Client: The target is an HTH merR-type domain-containing protein from Lachnospiraceae.

Target sequence: MKIKDVEKQVGISKANIRFYEEEGLIHPARNQENNYREYSESDVEQLREIKKLRLIGIPVQEIKDIYENRLRLYRKHYLTD

Starting antibody Fv, numbered sequentially along each chain: VH: QVQLVQSGSELKKPGASVKVSCKASGYNVRRYYMHWVRQAPGQGLEWMGWIDMLDGTPTYADDFKGRFVFSLDTSVSTAYLQISSLKAEDTAVYYCARFGSGTFAFYYWGQGTLVTVSS VL: DIVMTQSPLSLPVTPGEPASISCKSSQSFSLGLNLDNILAWYLQKPGQSPQLLIYWASLRASGVPDRFSGSGSGTDFTLKISRVEAEDVGVYYCKQGISPPAFGQGTKLEIK

Co-folded model of the target and the binder:
């Protein structure tokens, strides 16, 4: 699936999708013949979850921490008691 | 160092408009929302909404859907609050605020901008 | 819509004595992903912007003295000051949630 199709399907602008890739939240493959980004079903589902978290006011920085360091955030909160 | 620097106080008449600025520095502004919080004289804190500093998309609390407009100038990392058709009850201190990393709480606050609306 | 109710609204305290402020929400806040107890406490000293004291119900913000402590879960939360000092004067606010957040109406702490 190409970025334009993903934009339509998930309702996230192409610029925002590329920013999320830059921040390491998604890792689309590259088509070997034309070097365009190809988004898997897993990438699309990740983008839907990112959108849901953004709509409730979670900053991009915290989304990175949730997905890359989820146990750390949980451990920090619960293990200090 | 994260800093939020707001424009100076404003004295306005009813029916005028005002635009309050909040310049952010010391971090990647695209990674955070900027929130706006109102405090009328002698009153508590009231959340007005936020703007997404990535793309300028605003979200308003229900009581602030109308005369209140959030905007963004990405070239100077500055969020704006514009209030049109000013009323006496708009007299307040207006704060911009940002979450602290990992806190989901307003760790960083602007110094506040007093807007006074009087005849 | 979550309503946060603080008590007391006015808290006169003798310096050196403990103080306790309650914050109760009309409903609990949870998003899953272990994003529970998203509750913060702020102090607004006279003439200043609010400052963060406590986040995640119980964690002290950087630079906050250890005489401040937060506790509670679900709908019932408490801020305690083990020994009140003169610089602790101001209005204390609780806040639950991410967006929309809900602020309590404030508790004015004053020296008697």

Consultant: All structures and effects on binding here are computed, not measured, and may be mistaken.

Client: The first round combines VH p.Asp55Leu and VL p.Asn37Leu. What happens?

Consultant: Predicted affinity falls sharply. VH Asp55, in CDR-H2, hydrogen-bonds to target Asn16, which a leucine side chain cannot do, while VL Asn37, in CDR-L1, has no regular target partner. The variant cannot be placed reliably on the target, and this round cannot separate the two mutations. The starting design remains the current lead.

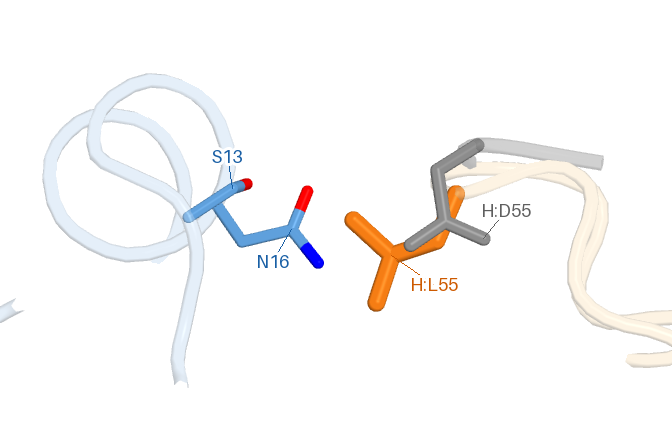
VH p.Asp55Leu, overlaid on the earlier pose near target Ser13 and Asn16, with the old side chain gray, the new one orange and target residues blue. The close-ups each come from a single predicted structure, whose polar contacts are dashed; only those that persist from model to model count as bonds in the text.

Client: What about VL p.Leu35Tyr?

Consultant: It scores level with the current lead and is not kept. Leu35, in CDR-L1, rests against target Leu73. The larger tyrosine only grazes that residue, and VL Leu31 loses contact with target Ile56, so the ring seems to offer no net advantage.

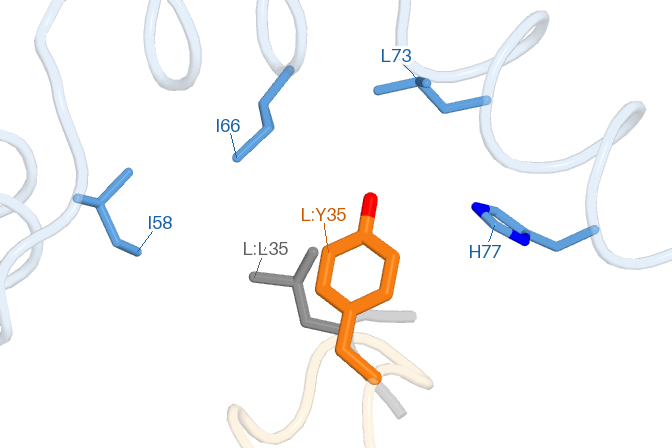
VL p.Leu35Tyr with target Ile58, Ile66, Leu73 and His77.

Client: And VL p.Asn37Lys with VL p.Ile98Tyr?

Consultant: The pair is predicted to destabilize the complex severely and is dropped. Ile98, in CDR-L3, lies against target Gly57 and Ile58, whereas Asn37 makes no lasting contact. Tyrosine may be too bulky for that loop, or lysine may disturb CDR-L1, but with no dependable pose both are guesses.

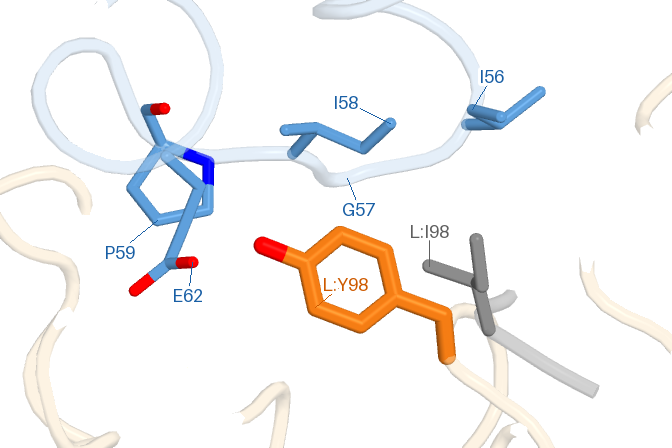
VL p.Ile98Tyr with target Ile56, Gly57, Ile58, Pro59 and Glu62.

Client: How does VH p.Asp55Leu do alone?

Consultant: It scores far below the current lead, again without a trustworthy pose. This mutation is therefore sufficient for a loss like the first round's. I infer that the position needs a polar group to accept a hydrogen bond from target Asn16. Asp55 stays.

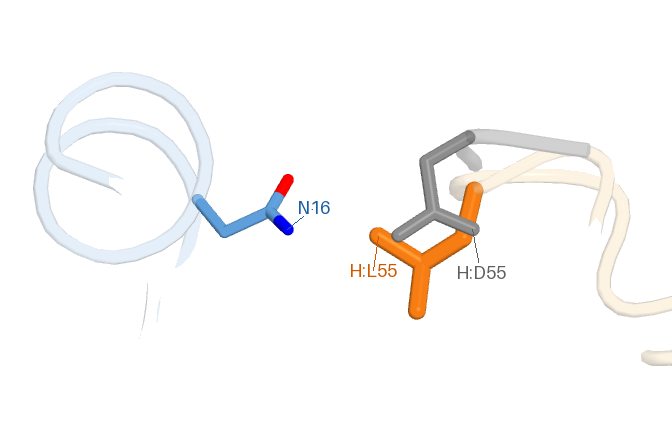
VH p.Asp55Leu beside target Asn16.

Client: Suppose VH p.Asp55Phe comes with VH p.Gly102Asp?

Consultant: That is expected to hurt badly, so neither is adopted. Phenylalanine, like leucine, cannot reproduce the bond to target Asn16. Gly102, in CDR-H3, hydrogen-bonds through its backbone to target Glu62, and aspartate would bring a like charge close to that glutamate. Either could matter, and the variant's placement is too uncertain to say.

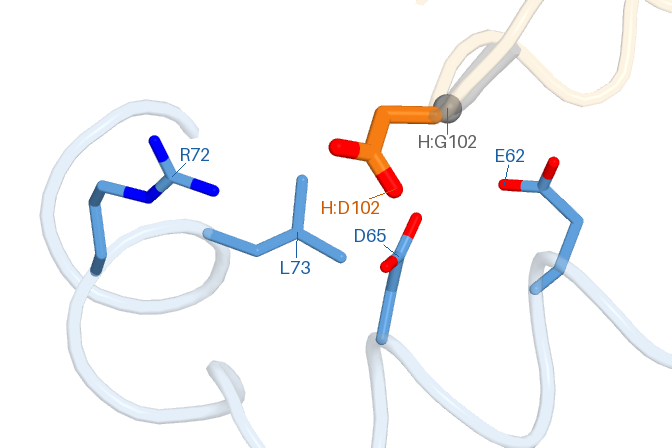
VH p.Gly102Asp with target Glu62, Asp65, Arg72 and Leu73.

Client: What does VH p.Asp52Thr do?

Consultant: Predicted affinity falls, and the current lead stands. Asp52, in CDR-H2, forms a salt bridge with target Arg54. Threonine still hydrogen-bonds to the arginine but is neutral, which suggests that the negative charge itself is valuable here.

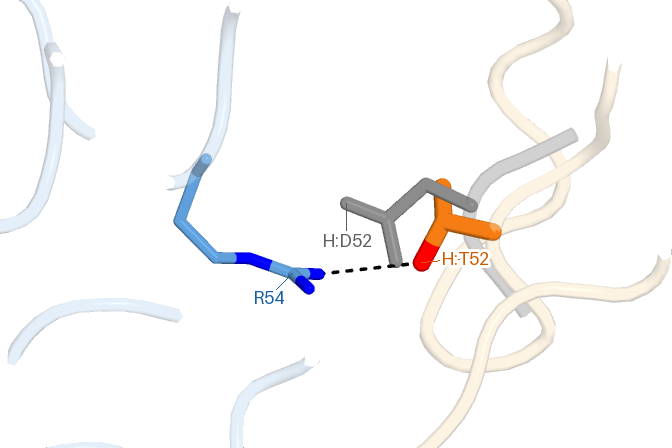
VH p.Asp52Thr beside target Arg54.

Client: How about VL p.Leu35Val plus VL p.Asn37Asp?

Consultant: Together they are predicted to destabilize the complex and are set aside. The shorter valine gives up the contact with target Leu73, and position 37 has no consistent partner before or after. Tyrosine weakened that same Leu73 contact at no evident cost, so I would not assume valine is responsible.

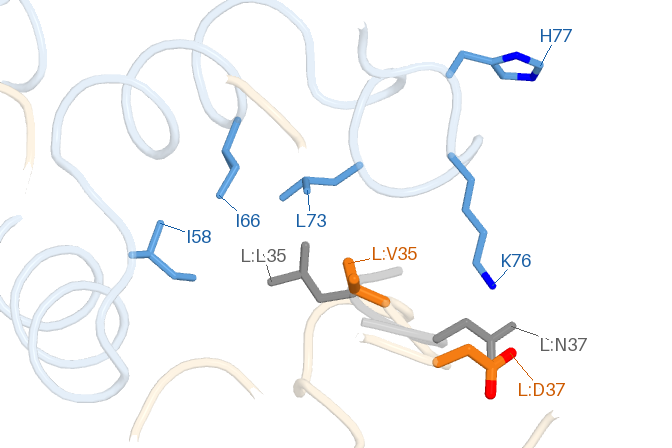
VL p.Leu35Val and p.Asn37Asp with target Ile58, Ile66, Leu73, Lys76 and His77.

Client: Next come VH p.Gly100His and VL p.Leu33Asp.

Consultant: This variant scores below the current lead and goes no further. VH position 100, in CDR-H3, only brushes target Glu62 as either residue. VL Leu33, in CDR-L1, lightly touches target Ile66, and aspartate loses that hydrophobic contact. Elsewhere, VH Asp55 settles against target Asn16. These small shifts do not clearly explain the result.

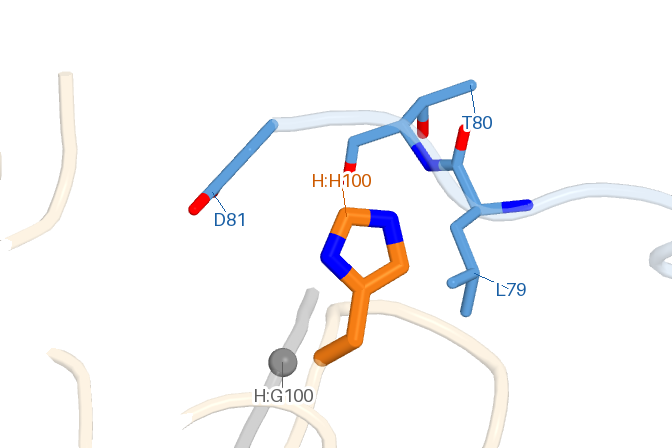
VH p.Gly100His with target Leu79, Thr80 and Asp81.

Client: What is the prediction for VH p.Arg31Leu?

Consultant: It is predicted to stabilize the complex and becomes the current lead. Arg31, in CDR-H1, makes a salt bridge with target Glu23, but also sits near the positive charge of target Lys64. Leucine keeps the backbone hydrogen bonds to target Val60 and Gln61 and nestles against Phe19, Glu23, Val60 and Gln61. VL Trp56 also gains contact with target Tyr78. Hydrophobic packing and relief from repulsion apparently outweigh the lost salt bridge.

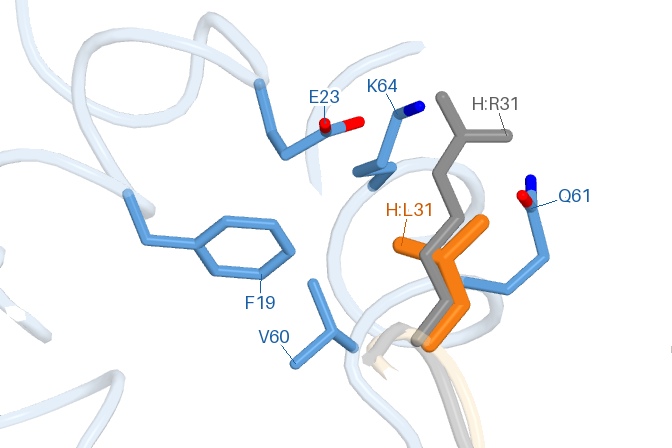
VH p.Arg31Leu with target Phe19, Glu23, Val60, Gln61 and Lys64.

Client: On that background, what about VH p.Arg30Lys and VH p.Phe104Leu?

Consultant: Predicted affinity rises, and both join the current lead. In CDR-H1, Lys30 still leans on target Phe19 but lacks the arginine's salt bridge to Glu22. In CDR-H3, Phe104 contacts target Ile58, Pro59 and Glu62, while the smaller leucine meets Ile58 and Tyr74. VL Ser99 gains contact with target Ile56, and VL Ile98 leaves target Gly57. The surfaces may fit together better, though neither mutation can be credited individually.

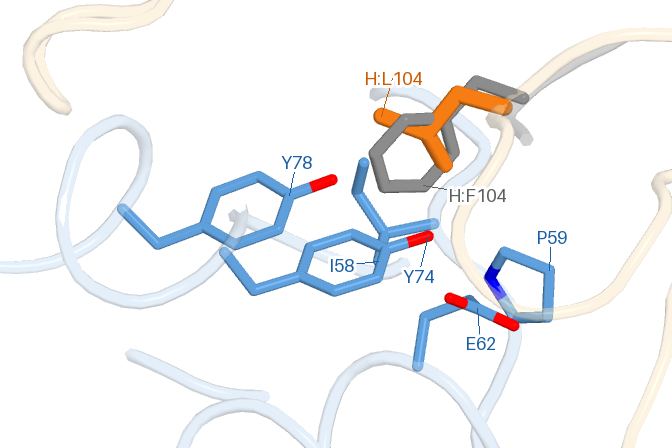
VH p.Phe104Leu with target Ile58, Pro59, Glu62, Tyr74 and Tyr78.

Client: And VH p.Leu54Ile together with VL p.Ile98Leu?

Consultant: This pair scores above the current lead and replaces it. VH Ile54, in CDR-H2, keeps the leucine's contacts with target Asn16 and Phe19 and adds Ala15. VL Leu98 touches target Ile56 and Ile58, as isoleucine does by this stage. In VH, Asp52 gains a hydrogen bond to target Asn16, Asp55 gains one to target Ser13, and Trp50 reaches target Leu55, although Leu104 loses target Ile58. Moving a side-chain branch preserves hydrophobicity but changes shape, and CDR-H2 may sit more snugly as a result of either mutation or both.

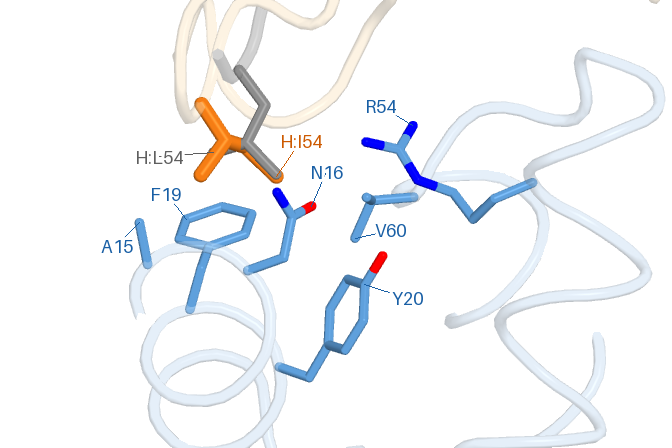
VH p.Leu54Ile with target Ala15, Asn16, Phe19, Tyr20, Arg54 and Val60.

Client: Does VL p.Phe29Trp make a difference?

Consultant: Predicted affinity is essentially unchanged, so Phe29 stays. Neither ring at this CDR-L1 position engages the target consistently, which probably explains the indifference. VL Leu98 loses contact with target Ile58 without apparent penalty.

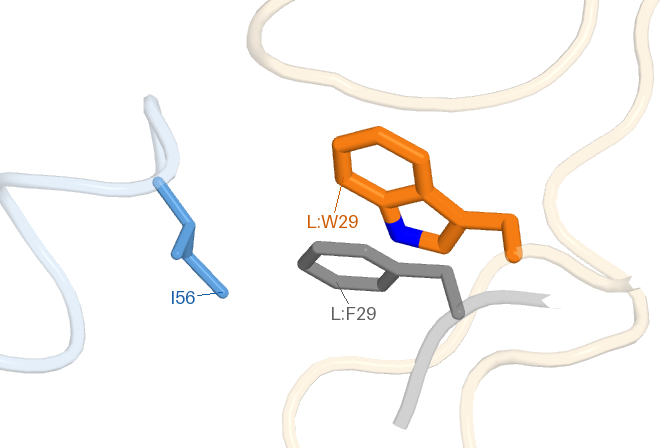
VL p.Phe29Trp near target Ile56.

Client: What about VH p.Gly100His by itself?

Consultant: It is expected neither to help nor to hurt, and is not retained. Histidine loses the glycine's faint contact with target Glu62. Neighboring VH Ser101 gains hydrogen bonds to Glu62 and contact with target Gln61, while VH Gly102 loses its Glu62 bond and VH Trp50 leaves target Leu55. This looks like an even trade. It casts suspicion on VL p.Leu33Asp in the earlier pairing, though the background has changed since then.

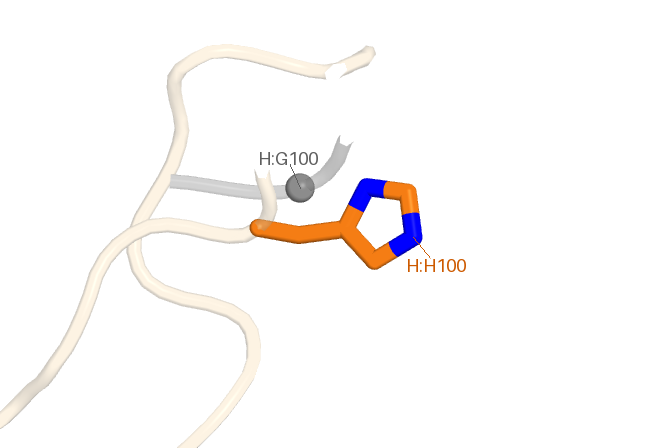
VH p.Gly100His, with no target residue close enough to be drawn.

Client: How do VH p.Phe99Met and VL p.Leu35Ile fare?

Consultant: They score about the same as the current lead, which is kept. In CDR-H3, methionine covers target Pro59 as phenylalanine does, so an aromatic ring seems optional. VL Leu35 has no regular target contact in this background, and isoleucine adds none. VL Leu98 slips away from target Ile56.

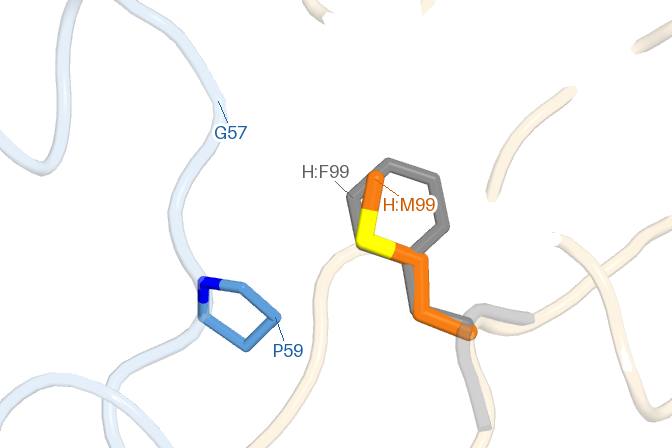
VH p.Phe99Met with target Gly57 and Pro59.

Client: And VH p.Phe99Lys with VL p.Leu35Tyr?

Consultant: Predicted affinity holds steady, and neither is carried forward. VH Lys99 still lies against target Pro59, presumably through its hydrocarbon stem, and hydrogen-bonds to the Gly57 backbone. VL Tyr35 now bonds to the backbone of target Arg75 and Lys76 and rests on Lys76 and His77. However, VH Trp50 loses target Leu55 and VL Leu98 loses target Ile58. Those losses, or the cost of stripping water from polar groups, may offset the new bonds.

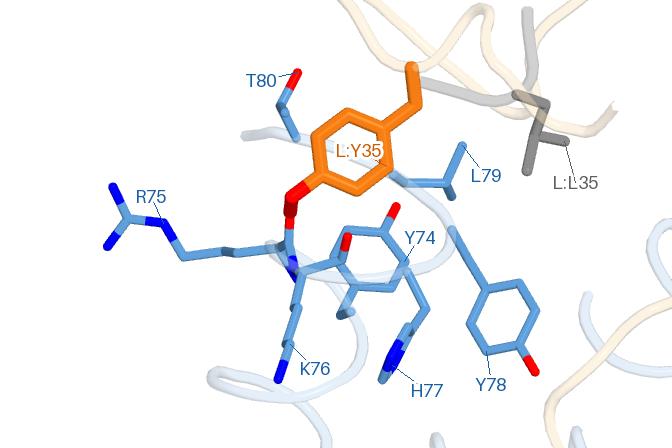
VL p.Leu35Tyr, with the earlier binder overlaid on the new pose, near target Tyr74, Arg75, Lys76, His77, Tyr78, Leu79 and Thr80.

Client: What happens with VH p.Ser101Gly?

Consultant: No appreciable change in stability is predicted, and Ser101 remains. Serine and glycine alike only skim target Glu62 from CDR-H3, so the hydroxyl seems to contribute little in the current lead.

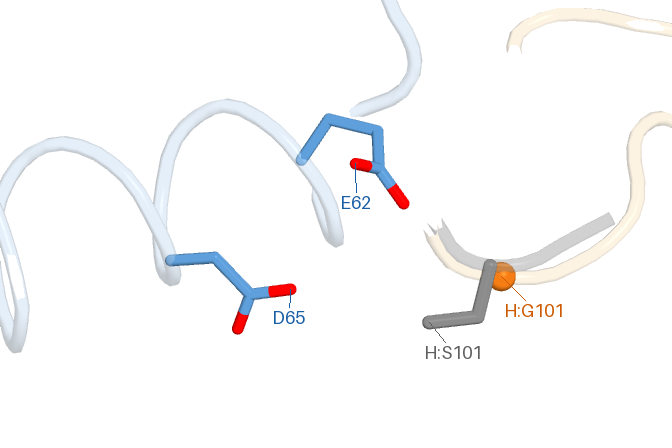
VH p.Ser101Gly with target Glu62 and Asp65.

Client: What about VH p.Leu31Ile with VH p.Gly102Trp?

Consultant: The combination is predicted to destabilize the complex greatly and is discarded. Ile31 touches target Phe19, Val60 and Gln61, but loses the leucine's Glu23 contact and backbone bond to Gln61. VH Tyr32 also loses Gln61. Trp102 keeps the backbone bond to target Glu62, adds a hydrogen bond to Asp65, and presses against Glu62, Asp65, Ile66, Leu73 and His77. The extra contact does not rescue the design. Isoleucine's branch near the backbone may disturb CDR-H1, or tryptophan may strain a loop suited to glycine; the two effects cannot be separated.

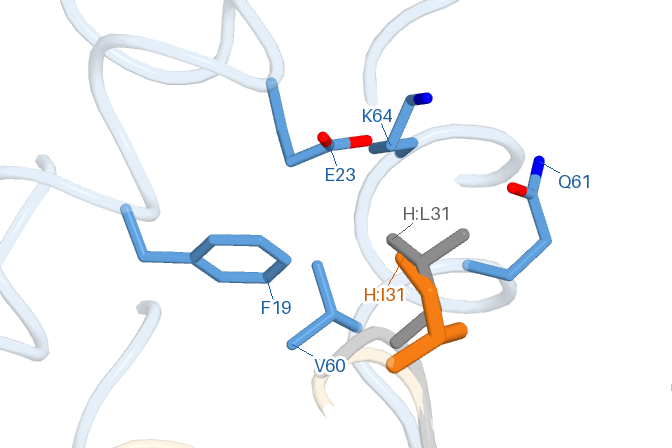
VH p.Leu31Ile with target Phe19, Glu23, Val60, Gln61 and Lys64.

Client: Which design is best overall?

Consultant: The one carrying VH p.Arg30Lys, p.Arg31Leu, p.Leu54Ile and p.Phe104Leu, plus VL p.Ile98Leu. Its predicted affinity is far above the starting design's, and its interface is modelled with confidence.

Its sequences are: VH: QVQLVQSGSELKKPGASVKVSCKASGYNVKLYYMHWVRQAPGQGLEWMGWIDMIDGTPTYADDFKGRFVFSLDTSVSTAYLQISSLKAEDTAVYYCARFGSGTLAFYYWGQGTLVTVSS VL: DIVMTQSPLSLPVTPGEPASISCKSSQSFSLGLNLDNILAWYLQKPGQSPQLLIYWASLRASGVPDRFSGSGSGTDFTLKISRVEAEDVGVYYCKQGLSPPAFGQGTKLEIK

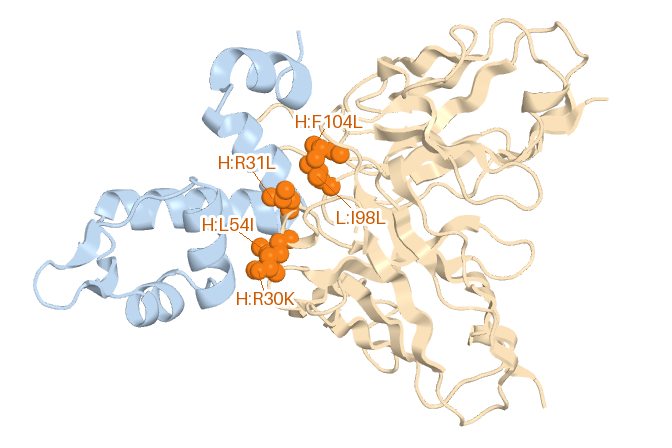
The final complex, with the target pale blue, the binder pale orange and side chains that differ from the start as orange spheres.

Client: So what does this target want from a binder?

Consultant: The predictions favor hydrophobic packing supported by precise polar anchors. Leucine suits VH 31, against target Phe19, Glu23 and Val60, with backbone bonds to Val60 and Gln61. VH Lys30 and Ile54 also gather around Phe19. Aspartate is favored at VH 52, for target Arg54 and Asn16, and at VH 55, for target Ser13 and Asn16.

The target's stretch from Leu55 to Pro59 is covered by VH Tyr32, Tyr33, Trp50 and Phe99 and VL Leu31, Leu98 and Ser99, while VL Trp56 meets target His77 and Tyr78. VH 99 appears to need only a side chain that reaches Pro59. Leucines at VH 104 and VL 98 belong to the best design, although each arrived with another mutation.

The predictions argue against removing the charge at VH 52, putting a hydrophobic residue at VH 55, or restoring arginine at VH 31 near target Lys64. Keeping VH Gly102 and VL Asn37 and avoiding tyrosine at VL 98 is prudent, though that evidence comes only from paired mutations. Added bulk at VL 29, VL 35 or VH 100 brings no predicted gain, even where new contacts appear.